The target is a DUF1491 domain-containing protein from Acuticoccus.

Target sequence: MPRLRAQVWVDAYIRRCRAAGAYVSISRRGDESAGAVFIECLHADGVDLYGPRMREDGARAFERILERVPGFEVAERIEREAKFDSDLWLVTVEDREGRVFLMDDEVG

Starting nanobody binder, numbered sequentially along the chain: QVQLQESGGGLVQAGGSLRLSCAASGSIASMLGMDWDRQAPGKQRELVATIYRLGWTNYADSVKGRFTISRDNAKNTVYLQMNSLKPEDTAVYYCNARPPDGSGPSGYYWGQGTQVTVSS

Modelled complex:
Amino acid sequence: MPRLRAQVWVDAYIRRCRAAGAYVSISRRGDESAGAVFIECLHADGVDLYGPRMREDGARAFERILERVPGFEVAERIEREAKFDSDLWLVTVEDREGRVFLMDDEVG
Amino acid sequence: QVQLQESGGGLVQAGGSLRLSCAASGSIASMLGMDWDRQAPGKQRELVATIYRLGWTNYADSVKGRFTISRDNAKNTVYLQMNSLKPEDTAVYYCNARPPDGSGPSGYYWGQGTQVTVSS
Repeated sequence: MPRLRAQVWVDAYIRRCRAAGAYVSISRRGDESAGAVFIECLHADGVDLYGPRMREDGARAFERILERVPGFEVAERIEREAKFDSDLWLVTVEDREGRVFLMDDEVG
Repeated sequence: QVQLQESGGGLVQAGGSLRLSCAASGSIASMLGMDWDRQAPGKQRELVATIYRLGWTNYADSVKGRFTISRDNAKNTVYLQMNSLKPEDTAVYYCNARPPDGSGPSGYYWGQGTQVTVSS
């Protein structure tokens, strides 16, 4: 299955989050075609960070790489990731309950 | 770019109170979060309190019930009210802010810090 362009995936994800009542923004804009996507979820107990997970079929999937950490730890992680991939996207979701709005096949 | 300036630190007796202020040179209304951190000599920096853009707050266990974070968007200022202070609260307290667009050197703006010393 061909991988969706990053811009298209991010736009669809943003609409999904907003339809569920979450606030969502693009904290870092990456490459519109091939950019890796990271998702930051701000919630009352801390911040989660989801990063890209490789699937054999090439579809975009995610794994939680930081859980309930202070926001500065997420910022430091993204800075390190951006040194190796300056084209990455960071999408920030603000949801008190920490929902990330990923489908079962998007999370590993 | 936004500059953050802490004030309100000082020497206080145990059981006393202080209010720290963090004045921003620009708007804080859109910041994803504003934190107070602290670092005591020989210790790692630790999160003290966070106030998120949408108003919810989070506190370190060691300060819950004693410290309160708040903000005044019209004054572009974040506060930390510290009550029932203990000698172990002695530290340099730092304000920081997370902008939504990832601006700032590592996606954060940092203050210079203000010393709080609690005597027994």

Every structure and binding outcome here is a computational prediction, and none has been measured.

Problem: Is L54T, in the binder's CDR2, a gain-of-affinity substitution?

Solution: No, predicted affinity falls sharply. In the starting design, our template, Leu54 rests against target Tyr23. With the smaller, polar threonine, no reliable complex emerges, perhaps because that hydrophobic fit is lost.

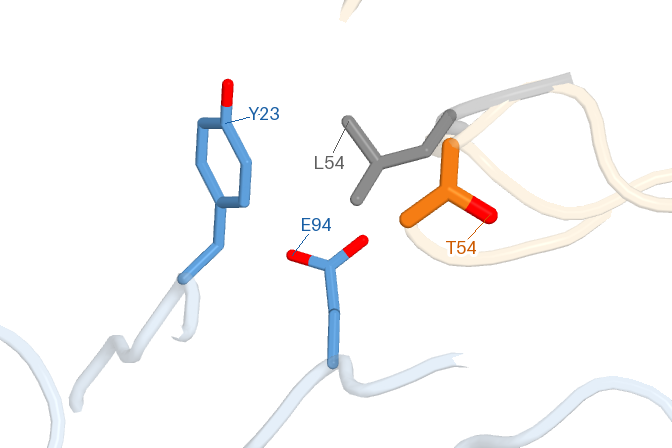
L54T overlaid on the template's pose near target Tyr23 and Glu94, with the old side chain gray, the new one orange and target residues blue. Each close-up shows one of several predicted models, with close polar atoms joined by dashes; the text counts only contacts that most of the models share.

Problem: Should L54W go into the affinity-maturation round?

Solution: No; it seems to undermine modelled binding severely. Tryptophan is hydrophobic too, yet gives no convincing binding mode. The spot beside target Tyr23 probably selects for shape as well as greasiness.

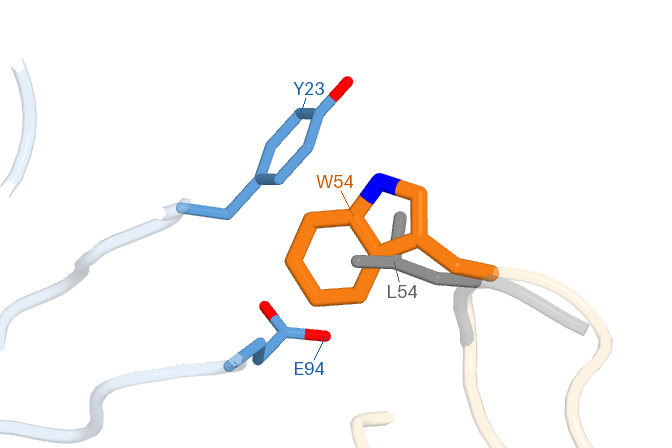
L54W overlaid on the template's pose near target Tyr23 and Glu94.

Problem: Can you tell me whether T57A, also in CDR2, improves or worsens binding?

Solution: It greatly worsens predicted binding. Thr57 only grazes target Ala44, yet the alanine variant cannot be placed confidently on the target. So slight a contact does not explain the loss.

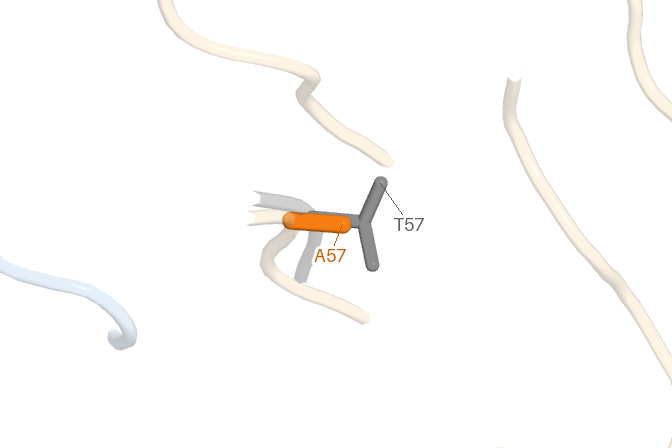
Close-up of T57A.

Problem: Would P100V, in CDR3, make the binder better?

Solution: Probably not; predicted binding looks unchanged, so proline stays. Its backbone hydrogen bond to target Ser27 gives way to valine's faint contacts with Ser25, Ile26 and Ser27. Binder Leu32 gains packing against target Glu94, which may compensate.

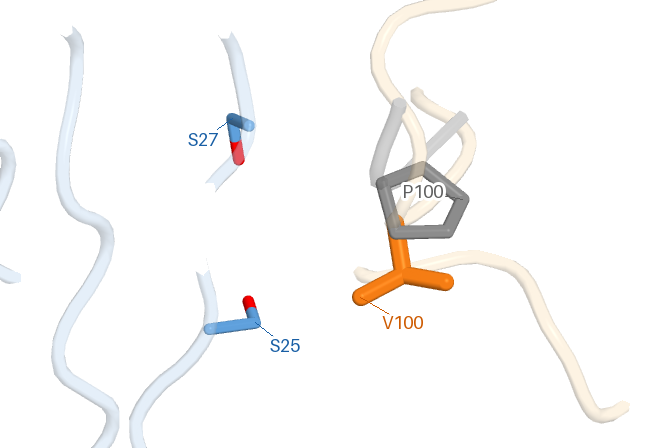
P100V with target Ser25 and Ser27.

Problem: Is D101T, next along CDR3, a gain-of-affinity substitution?

Solution: Yes, predicted affinity improves, and Thr101 joins the template. Aspartate brushes target Ser27, and threonine merely brushes Ile26 as well. The gains lie elsewhere: binder Arg98 adds hydrogen bonds to target Ser27 and Thr92, and binder Leu32 settles against target Leu42. Removing a negative charge may help the loop seat its arginine.

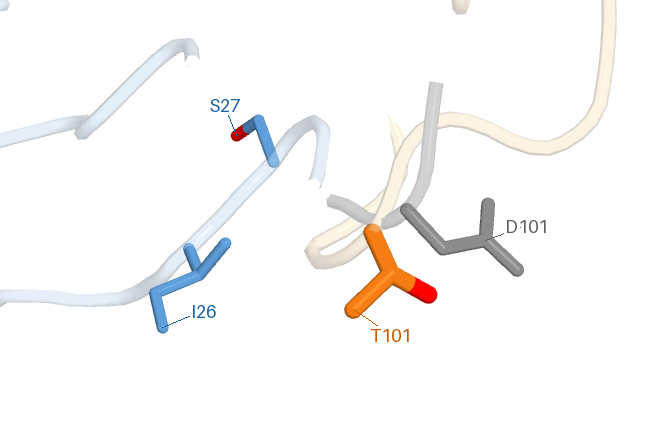
D101T with target Ile26 and Ser27.

Problem: Should G33S, in CDR1, go into the affinity-maturation round?

Solution: Yes; it seems to boost modelled binding and is carried forward. Neither residue makes lasting contact with the target, so the effect is presumably indirect, perhaps through a less flexible backbone. Binder Asn58 trades packing against target Asp45 for a hydrogen bond to the Ala44 backbone. Binder Pro105 meets Ala75 and Glu76 on a target helix, although binder Tyr108 loses its packing against Gly71 there.

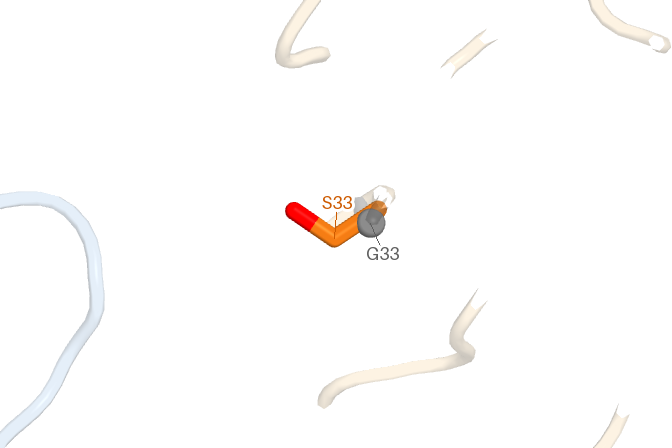
Close-up of G33S.

Problem: Does L32T, its CDR1 neighbor, improve or worsen binding?

Solution: It worsens predicted binding badly. Leu32 lightly touches Leu42, Thr92 and Glu94 on the target's strands, while threonine leaves no dependable complex. A shorter side chain that branches next to the backbone may suit this position poorly.

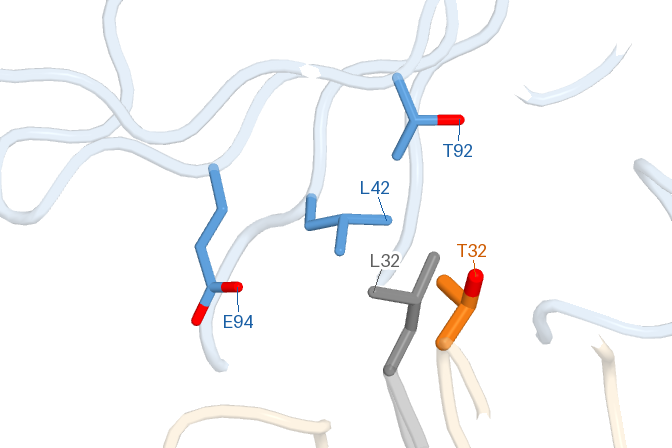
L32T with target Leu42, Thr92 and Glu94.

Problem: Would W56I, in CDR2, make the binder better?

Solution: Probably not; the prediction is far worse. Trp56 lies across target His43, Ala44, Asp95 and Arg96 and hydrogen-bonds to the His43 backbone. The variant finds no settled position, plausibly because isoleucine has neither the broad ring nor its hydrogen-bond donor.

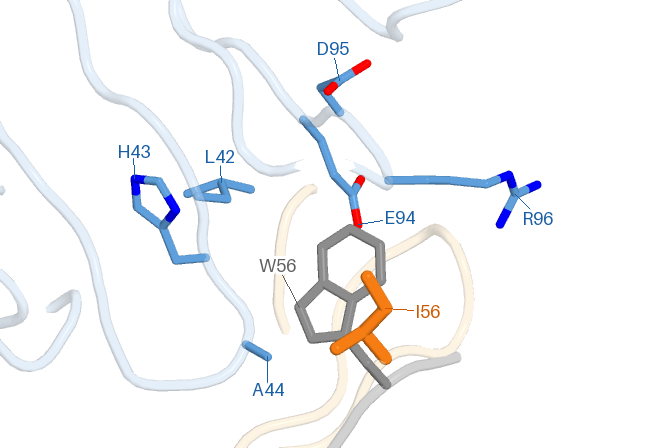
W56I with target His43, Ala44, Asp95 and Arg96.

Problem: Is P100N a gain-of-affinity substitution?

Solution: No, predicted affinity is about the same, and the template keeps proline. Pro100 now only skims target Ile26 and Ser27, and asparagine skims just Ser27, while binder Asn58 regains packing against target Asp45. This CDR3 position appears to accept quite different side chains.

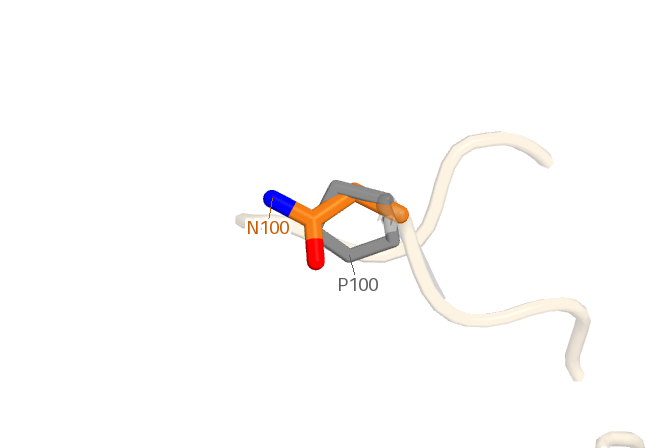
Close-up of P100N.

Problem: Should L54I go into the affinity-maturation round?

Solution: No; it is predicted to undermine binding severely. Leu54 here sits against target Tyr23 and Glu94, and even its isomer yields no credible complex. Taken with threonine and tryptophan, this suggests that leucine's particular shape matters.

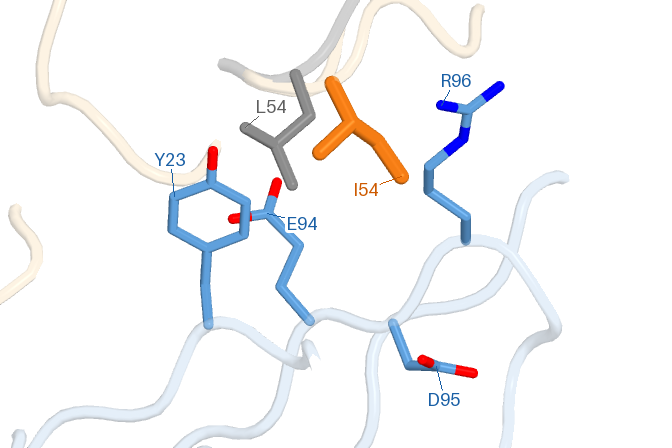
L54I with target Tyr23, Glu94, Asp95 and Arg96.

Problem: Can you tell me whether N58F, in CDR2, improves or worsens binding?

Solution: It makes computed binding much worse. Phenylalanine leans on target Asp45, but its ring cannot replace asparagine's hydrogen bond to the Ala44 backbone. Binder Pro105 also loses its hold on target Ala75 and Glu76. These losses apparently outweigh binder Leu32's new packing against target Thr92 and Glu94, and binder Tyr52's new hydrogen bond to the target's His43 backbone.

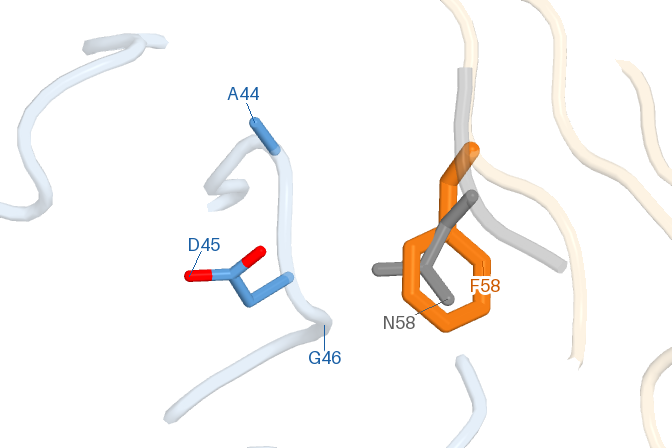
N58F with target Ala44, Asp45 and Gly46.

Problem: Would Y52V, in CDR2, make the binder better?

Solution: Probably not; modelled binding looks far worse. Tyr52 presses against target Leu42, and with valine no trustworthy arrangement appears. Valine is probably too short to cover that hydrophobic surface as a ring does.

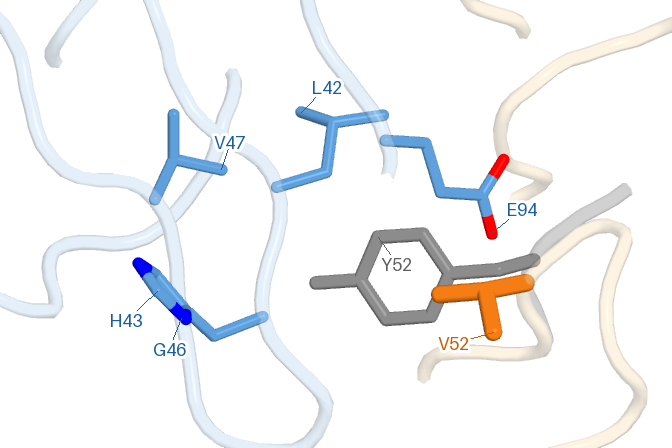
Y52V with target Leu42, His43, Gly46 and Val47.

Problem: Is L32I a gain-of-affinity substitution?

Solution: No, it greatly reduces predicted affinity. Isoleucine packs against target Leu42 and Glu94, which leucine only grazes. However, binder Asn58 loses its hydrogen bond to target Ala44, and binder Pro105 its packing against target Ala75 and Glu76. Like threonine, isoleucine branches next to the backbone, which may unsettle the wider interface despite the closer local contact.

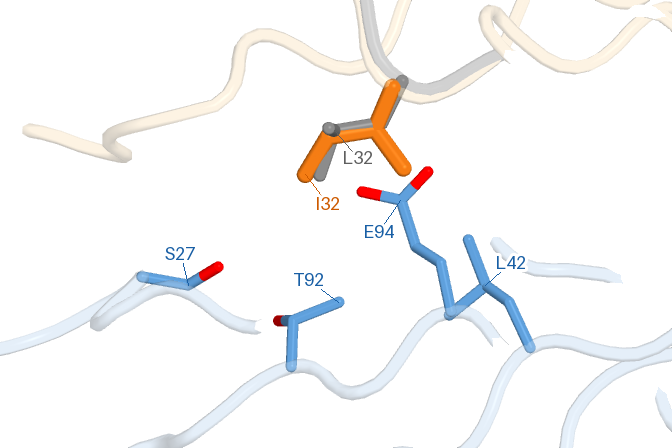
L32I with target Ser27, Leu42, Thr92 and Glu94.

Problem: Should Y52F go into the affinity-maturation round?

Solution: Yes; it is expected to boost binding, and Phe52 enters the template. The ring keeps its contact with target Leu42 and now also meets Gly46 and Val47, while binder Pro100 recovers its backbone hydrogen bond to target Ser27. Shedding the hydroxyl may let the ring sit more snugly on this nonpolar patch.

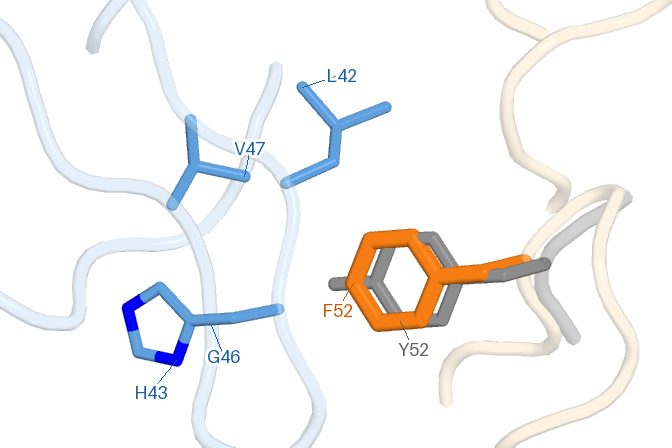
Y52F with target Leu42, His43, Gly46 and Val47.

Problem: Does G102L, in CDR3, improve or worsen binding?

Solution: It improves predicted binding, so the template takes Leu102. Glycine at this stage scarcely contacts target Ser27. Leucine forms a backbone-to-backbone hydrogen bond with it, as glycine does in the starting design, and also packs against target Ala75. The added side chain may steady the loop between the target's strand and helix.

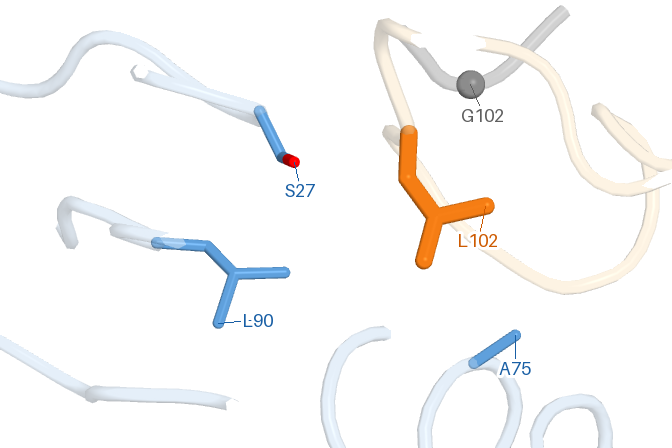
G102L with target Ser27, Ala75 and Leu90.

Problem: Would R98T, in CDR3, make the binder better?

Solution: Probably not; predicted binding is far worse. Arg98 forms a salt bridge with target Glu40 and a hydrogen bond with Ser27. The variant has no well-defined bound position, likely because threonine lacks both the charge and the reach.

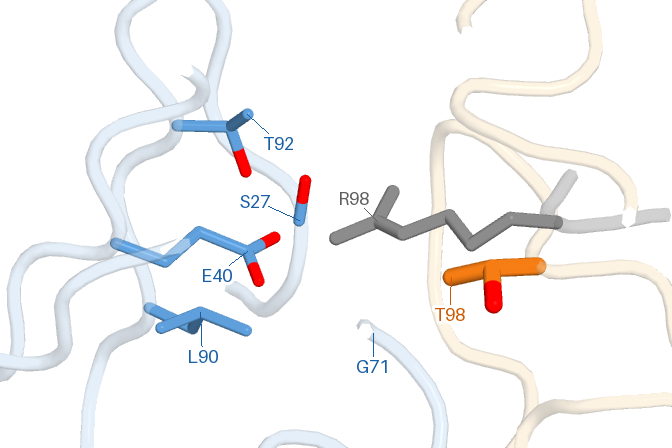
R98T with target Ser27, Glu40 and Thr92.

The best design carries G33S, Y52F, D101T and G102L. Its interface is modelled with confidence, and it is predicted to bind far better than the starting nanobody.

Final sequence: QVQLQESGGGLVQAGGSLRLSCAASGSIASMLSMDWDRQAPGKQRELVATIFRLGWTNYADSVKGRFTISRDNAKNTVYLQMNSLKPEDTAVYYCNARPPTLSGPSGYYWGQGTQVTVSS

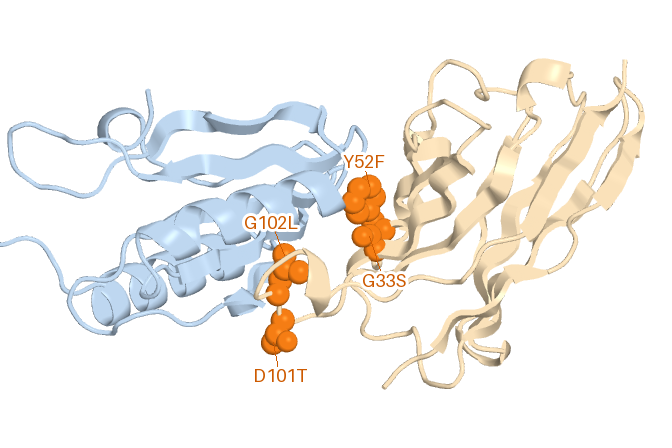
The final complex, with the target pale blue, the binder pale orange and side chains that differ from the start as orange spheres.

What, then, does this target want from a binder? In CDR2, the predictions favor closely fitted hydrophobic side chains: Phe52 on target Leu42, Gly46 and Val47, Leu54 against Tyr23 and Glu94, and the broad Trp56 spanning the target's Leu42 to Ala44 and Glu94 to Arg96. Beside them, they favor a polar Asn58 that can hydrogen-bond to the target's loop backbone, at Asp45 in the final model.

In CDR3, they favor a long, positive Arg98 for target Glu40 and Ser27, backbone hydrogen bonds to that same serine, and Leu102 reaching target Ala75. Binder Thr101, like Ser33 in CDR1, seems to help indirectly, while position 100 tolerates valine or asparagine. Binder Pro105, Tyr108 and Trp110 cover the target helix around Phe72, and binder Arg53 pairs with target Glu94, though no variant tests these positions directly.

The predictions argue against shrinking binder residues 52, 56, 57 or 98, putting phenylalanine at 58, or replacing Leu32 or Leu54, even with something as similar as isoleucine.